Client: The target is a DUF4157 domain-containing protein from unclassified Caudoviricetes: MVIWESFARLLAKKVLGLLAREYMEYEGEKVEILFVRRLIPGWAWAQTWGRVILVRADHGDENSLNFLLRHEVVHVRQWKKYGFFFPFAYLFSSVKAFLSGKHPYYDNEFEAEAYKRG

The starting minibinder, 92 residues long, is: DEEELDDDDRLLYITFRMFYRFFRRAYRFLRRYYRARRDGDDDDDDRRDRILDRLRRFLRFMRRMRRKFRRLYRAARSGGFDDDELDDFFDL

Here is the predicted structure of the unmutated complex.
Amino acid sequence: MVIWESFARLLAKKVLGLLAREYMEYEGEKVEILFVRRLIPGWAWAQTWGRVILVRADHGDENSLNFLLRHEVVHVRQWKKYGFFFPFAYLFSSVKAFLSGKHPYYDNEFEAEAYKRG
Amino acid sequence: DEEELDDDDRLLYITFRMFYRFFRRAYRFLRRYYRARRDGDDDDDDRRDRILDRLRRFLRFMRRMRRKFRRLYRAARSGGFDDDELDDFFDL
Repeated sequence: MVIWESFARLLAKKVLGLLAREYMEYEGEKVEILFVRRLIPGWAWAQTWGRVILVRADHGDENSLNFLLRHEVVHVRQWKKYGFFFPFAYLFSSVKAFLSGKHPYYDNEFEAEAYKRG
Repeated sequence: DEEELDDDDRLLYITFRMFYRFFRRAYRFLRRYYRARRDGDDDDDDRRDRILDRLRRFLRFMRRMRRKFRRLYRAARSGGFDDDELDDFFDL
């Protein structure tokens, strides 16, 4: 998990256009929020790497940020459960959904959980 | 003409190269499987066509990811990411 957090910070700094950094506790989780100009993939508004949450700077107002963080904090908890292996578990879930004729993002079990609980 | 990469750029280079190699290998494997299924002996044309359609879409996705990570690791190797070029690159 720490290695993926370090990668996310470097990605934000070197590639994603890091603009600001904030530390906070959100719904019982201590998180590091990095505000960036762009994300991979380009349609994403937020993305979680361990306890590091990348958020697009054009996400809108405080209500938009709270909406995004409700979703992303579920991913923080999933990261804590799977640790270093979470990206592989996530990928497996997407491939399984796709091969079953379902959507690789919305029918991914981790994304479905985040939408249900966020 | 060898330029020294700092530790941050080296980490990004290694990581993006790893992703590129992964998607390249996955693409080659999946393309071989697709061709075998397309050319194989199937008794249900409608099911076969649906499976081949899903495989084609997945192959296109894998090819796009391979291209993105190839561009990213090349940029990391040369030691520079230009924000304006990156904005153009990710605004597909």

What does the site look like?

Consultant: The target offers a largely hydrophobic helical stretch from I3 to V15, a loop from R37 to W43, strand residue W49, and a patch running from helical L91 to loop residue P104. The starting binder has no reliable placement on it. All structures and binding effects here come from computed models, not measurements.

Client: Each edit goes into the best binder so far, the parent sequence. Does D87E, in helix 3, bring about stronger predicted binding?

Consultant: No, predicted binding matches the parent's. The longer side chain keeps the charge, and the binder still lacks a dependable pose.

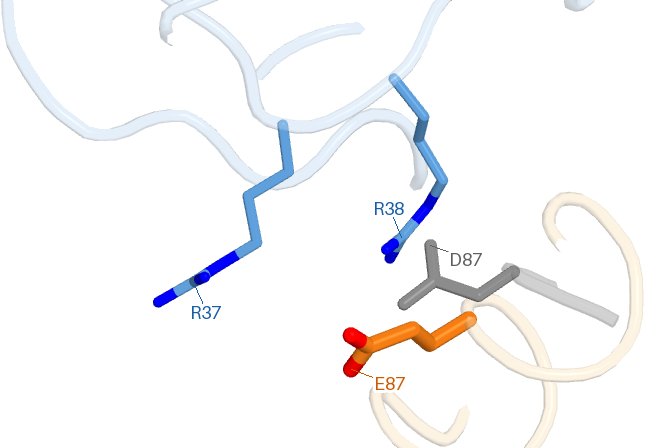
Binder edit D87E near target R37 and R38, with the old side chain gray, the new one orange and target residues blue. In every panel, a dashed line is a polar contact in that particular model; some don't hold up in repeat predictions, and the text doesn't count them.

Client: Is T15I, in helix 1, an upgrade?

Consultant: No, more of a predicted sidegrade. Isoleucine rests against target F7, but the edit is not kept.

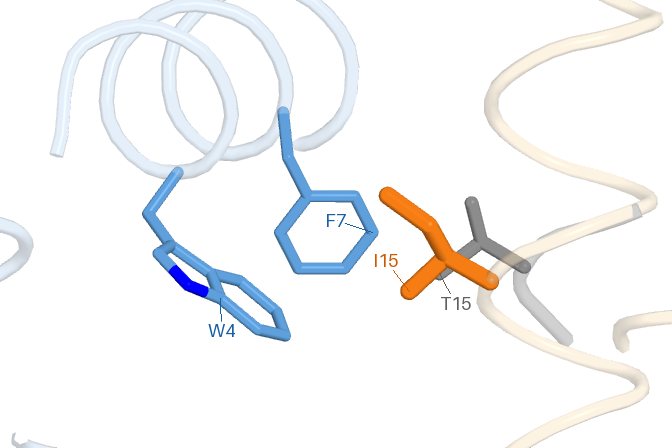
T15I with target W4 and F7.

Client: Does the binder gain or lose predicted affinity with D8W and D9Q, in helix 1?

Consultant: It loses predicted affinity. Two negative charges go at once, and without a trustworthy pose neither edit can be singled out.

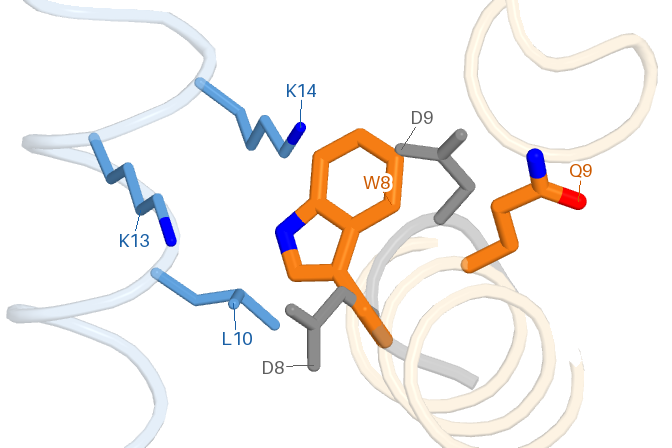
D8W and D9Q with target L10, K13 and K14.

Client: Do D9E and D87W together strengthen binding in the model?

Consultant: No, predicted binding weakens. The placement remains uncertain, so contacts offer no explanation.

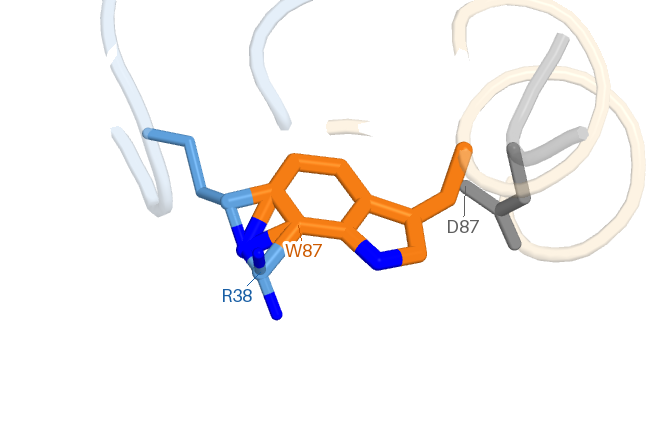
D87W with target R38, the old binder overlaid on the new pose.

Client: Is L11F in helix 1, with F90I in helix 3, an upgrade?

Consultant: Yes, a predicted upgrade, and both edits enter the parent sequence. The binder now has a defined pose: F11 nestles against target I3, F7 and L10, while I90 meets target R38 and I40. Hydrophobic anchors on two patches may fix its orientation, though neither edit can take sole credit.

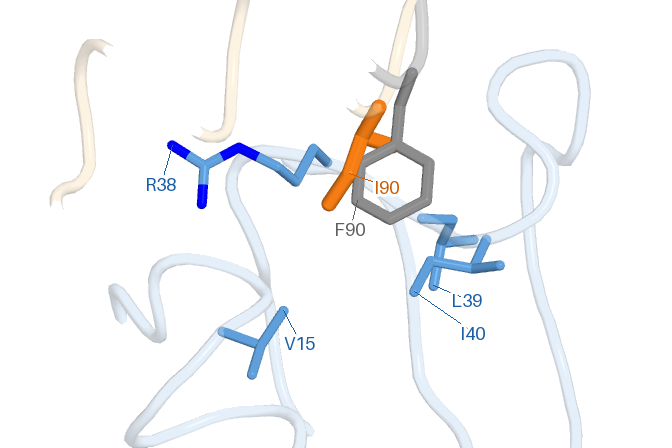
F90I with target V15, R38, L39 and I40.

Client: L86, in helix 3, lies against target V15 and R38. What does L86A do to affinity?

Consultant: The design loses predicted affinity, and its pose becomes unreliable. The lost packing may contribute.

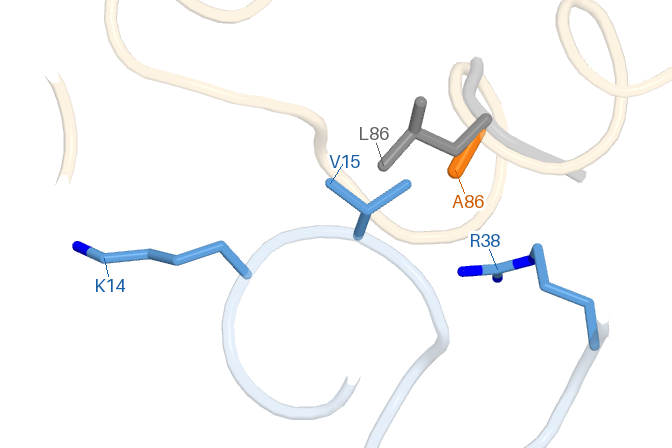
L86A with target K14, V15 and R38.

Client: L12, in helix 1, touches target F7, L10 and K14. Does L12M bind more strongly?

Consultant: No, modelled binding weakens and no clear pose remains. Branched leucine may fill that spot better than flexible methionine.

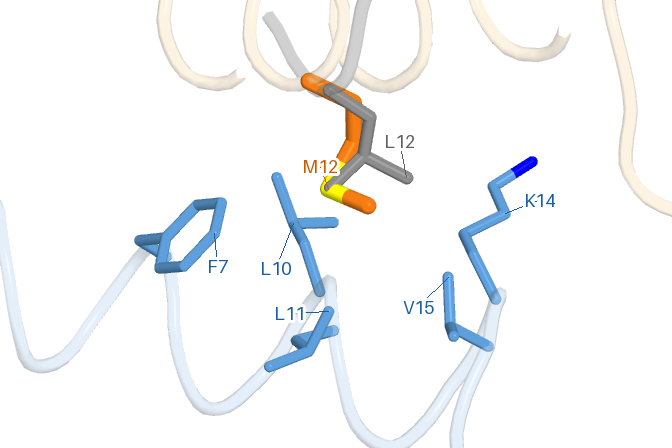
L12M with target F7, L10, L11, K14 and V15.

Client: Back at L86, against target V15 and R38, is L86S an upgrade?

Consultant: No, a predicted sidegrade, so leucine stays. Serine makes no lasting target contact. Binder D83 and D87 lose salt bridges to target R38 and R37, and I90 leaves target I40, while F11 picks up target S6. The contacts don't explain why serine is tolerated when alanine isn't, but leucine's bulk cannot be essential.

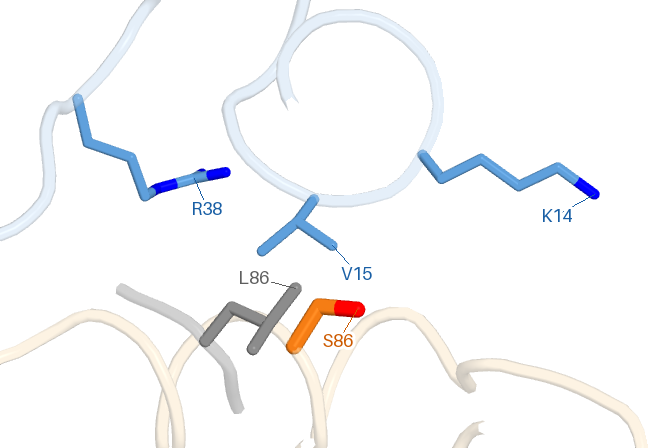
L86S with target K14, V15 and R38.

Client: D9 now forms a salt bridge with target K14. Does D9E alone gain or lose affinity?

Consultant: It loses predicted affinity, along with a dependable pose. The charge is unchanged, so the extra carbon probably spoils the local geometry.

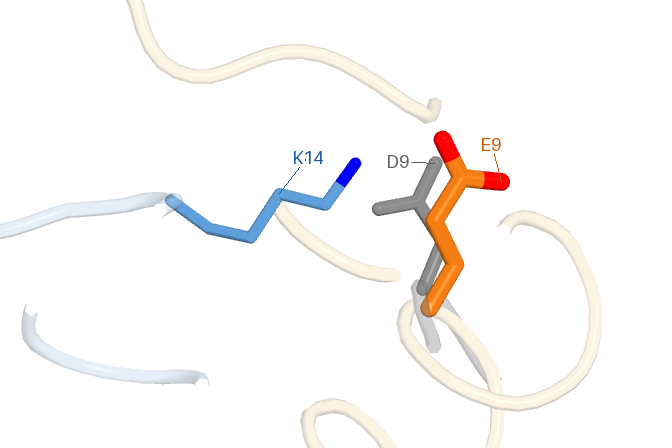
D9E with target K14.

Client: T15 now rests on target F7. Does T15V bring about stronger binding?

Consultant: Yes, stronger binding is predicted, and V15 is carried forward. It still touches target F7, with a methyl replacing the hydroxyl, which plausibly suits an aromatic neighbor. Isoleucine brought no gain, but it is larger and was in an earlier parent.

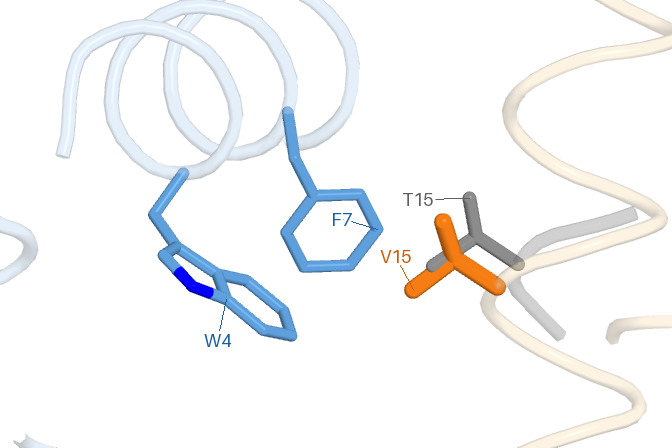
T15V with target W4 and F7.

Client: L55, in helix 2, leans on target F98. Is L55Q an upgrade?

Consultant: Yes, a large predicted upgrade, and it joins the parent sequence. Glutamine keeps that contact and adds a hydrogen bond to the backbone of target F98, which leucine's side chain cannot make. Binder F19 also gains target W4 and W49, and L30 gains target V95, suggesting that the whole binder seats better.

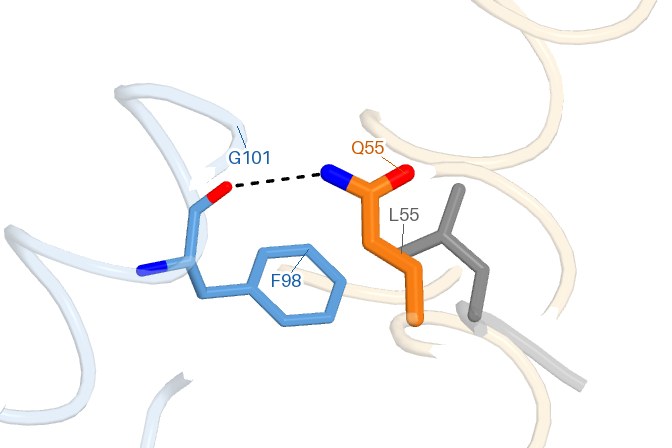
L55Q with target F98 and G101.

Client: D8 touches target L10. How does D8E affect affinity?

Consultant: Predicted affinity is conserved, and D8 stays. Glutamate keeps that contact and forms salt bridges with target K13 and K14, but binder L30 loses target V95. Exposed salt bridges often add little, since water competes for the charges.

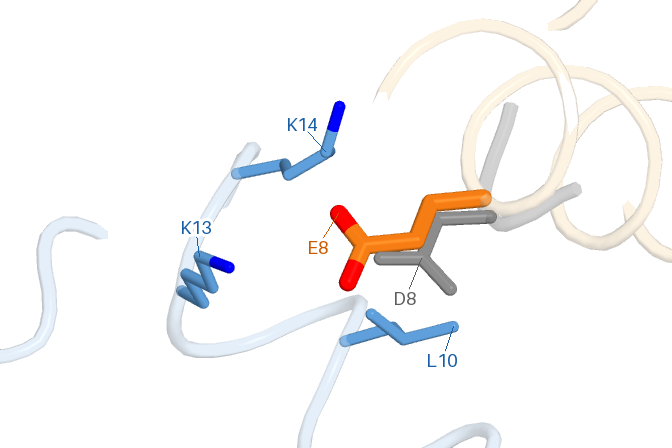
D8E with target L10, K13 and K14.

Client: F58, in helix 2, sits against target F98 and P104. Does F58R strengthen binding?

Consultant: No, predicted binding weakens sharply. Arginine keeps both contacts and adds target H103, but binder I51 loses its contact with target G101, R54 loses its hydrogen bond there, and L30 leaves target V95. A long, charged side chain near target K102 may unsettle this patch.

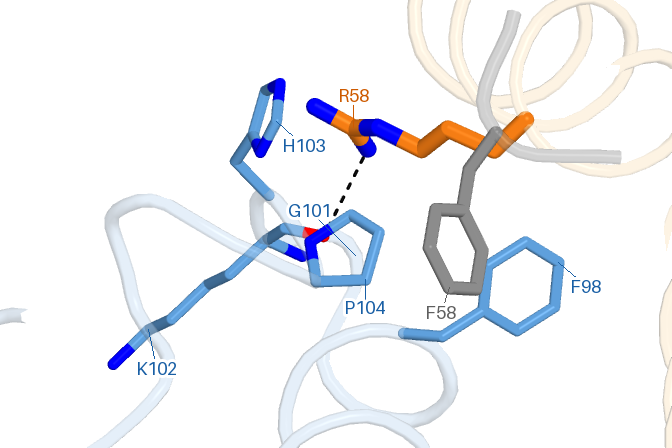
F58R with target F98, H103 and P104.

Client: M62, in helix 2, has no persistent target contact. Is M62L an upgrade?

Consultant: No, a predicted sidegrade, and it is not kept. Leucine doesn't engage the target either.

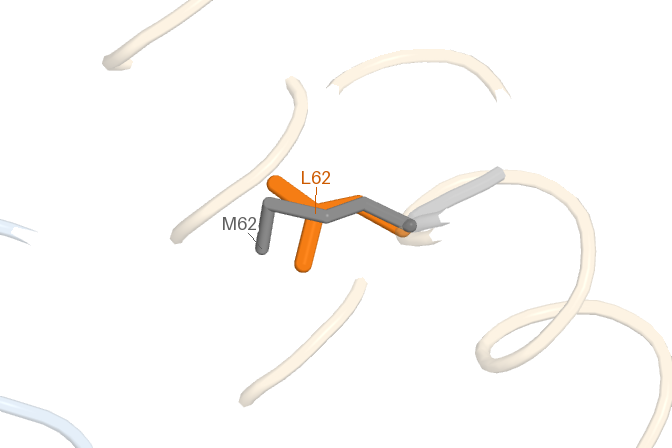
M62L, with no target residue close enough to draw.

Client: In helix 1, F19 touches target W4, F7 and W49, and binder R37 grazes target G101. Does F19H with R37D gain or lose affinity?

Consultant: It loses predicted affinity. H19 retains only target F7, D37 has no consistent partner, and binder L30 loses target L99. Losing both tryptophan contacts is a plausible cause, but the edits aren't separated.

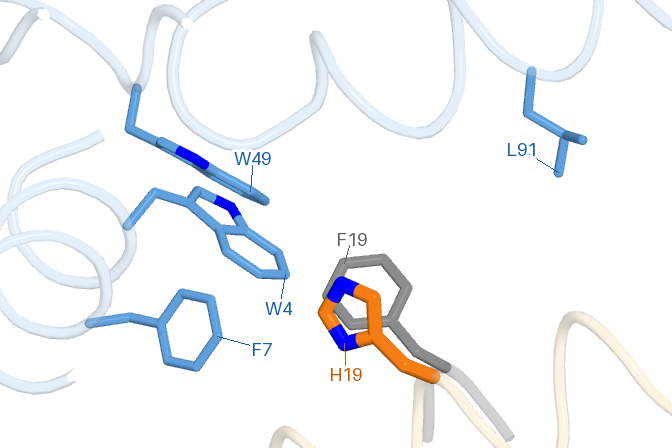
F19H with target W4, F7, W49 and L91.

Client: Y33, in helix 1, contacts target F98 and L99 and hydrogen-bonds to the L99 backbone. Does Y33H bind more strongly?

Consultant: No, predicted binding matches the parent's, so Y33 stays. Histidine keeps only the packing against target L99, suggesting the other interactions are dispensable.

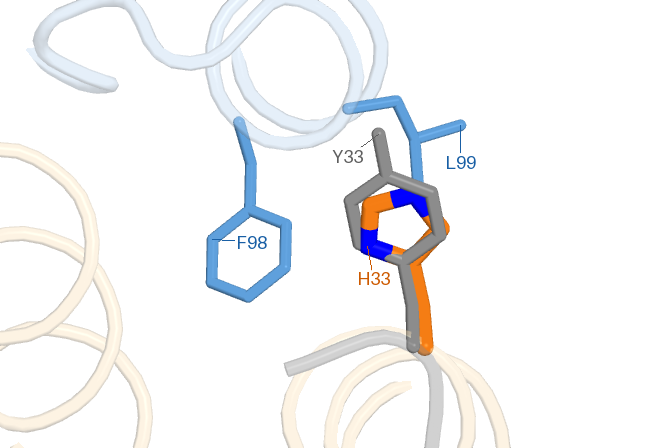
Y33H with target F98 and L99.

Client: In helix 3, D83 pairs with target R38, and D87 with target R37 and R38. Is D83E with D87E an upgrade?

Consultant: No, a predicted sidegrade, so the aspartates stay. Both glutamates bridge to target R38, though the bridge to target R37 and binder L86's contact with R38 disappear. The flexible arginine seems to accept either length.

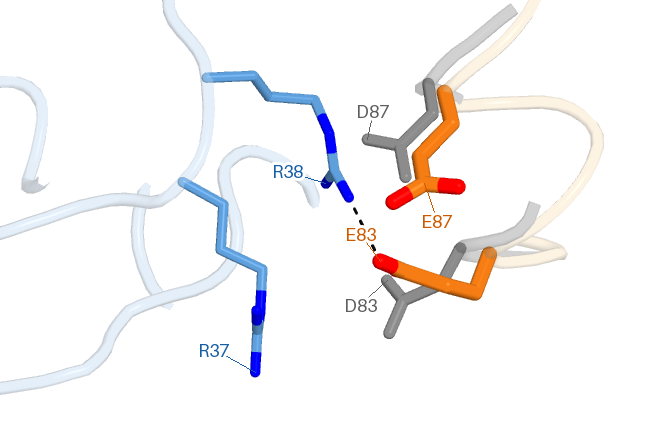
D83E and D87E with target R37 and R38.

Client: In helix 1, F22 touches target L91, and L30 touches target V95, F98 and L99. What do F22E and L30D together do to affinity?

Consultant: The design loses much of its predicted affinity and has no reliable pose. Both edits put charges against hydrophobic surface, where shedding water is probably costly, though their shares are unknown.

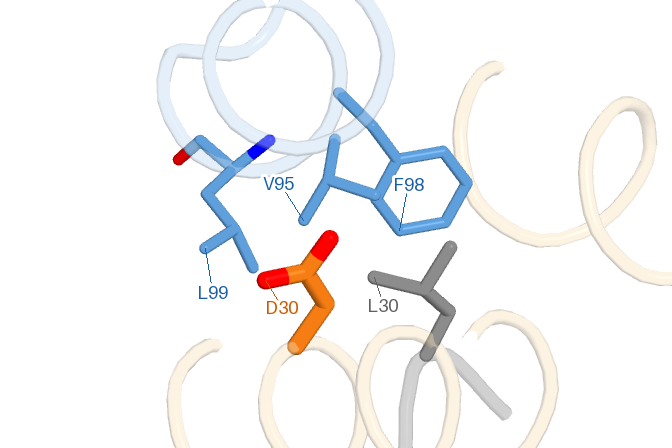
L30D with target V95, F98 and L99, the variant overlaid on the earlier design's pose.

Client: Returning to F58, against target F98 and P104, does F58Q bring about stronger binding?

Consultant: No, predicted binding is about the same, and F58 stays. Glutamine keeps both contacts, although binder L30, Y33 and R54 lose target V95, F98 and P104, respectively. The ring appears optional, so arginine's trouble more likely lies in its charge or length.

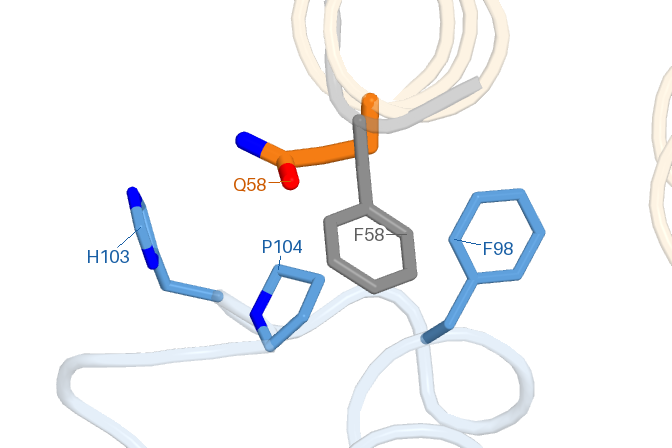
F58Q with target F98, H103 and P104.

Client: Which design is best overall?

Consultant: The one carrying L11F, T15V, L55Q and F90I, which has a confident modelled interface and far better predicted binding than the start: DEEELDDDDRFLYIVFRMFYRFFRRAYRFLRRYYRARRDGDDDDDDRRDRILDRQRRFLRFMRRMRRKFRRLYRAARSGGFDDDELDDFIDL

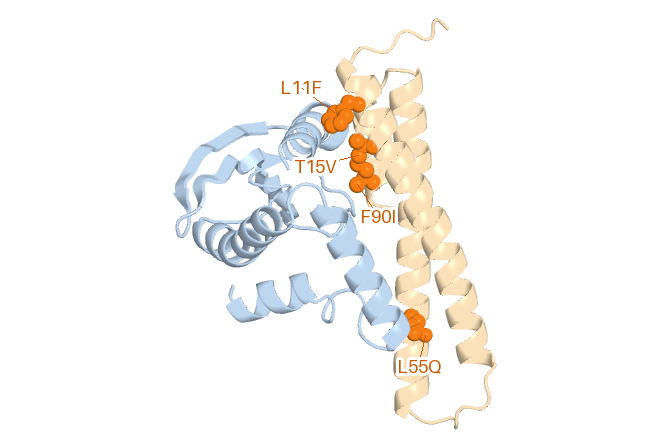
The final complex, with the target pale blue, the binder pale orange and side chains that differ from the start as orange spheres.

Client: What does this target want from a binder?

Consultant: The predictions favor a hydrophobic face on helix 1: F11, L12 and V15 around target F7, F19 against target W4 and W49, and F22 and L30 along target L91 to L99. On helix 2 they favor glutamine at 55, hydrogen-bonding to the backbone of target F98, and a neutral residue at 58. At the edges they favor aspartate at 9 for target K14, either acid at 83 and 87 for target R38, and I90, introduced together with F11, against target I40.

They argue against arginine at 58, charges at 22 and 30 together, and F19H combined with R37D. Even the modest edits D9E, L12M and L86A weaken predicted binding, while extra salt bridges at position 8 bring no predicted gain.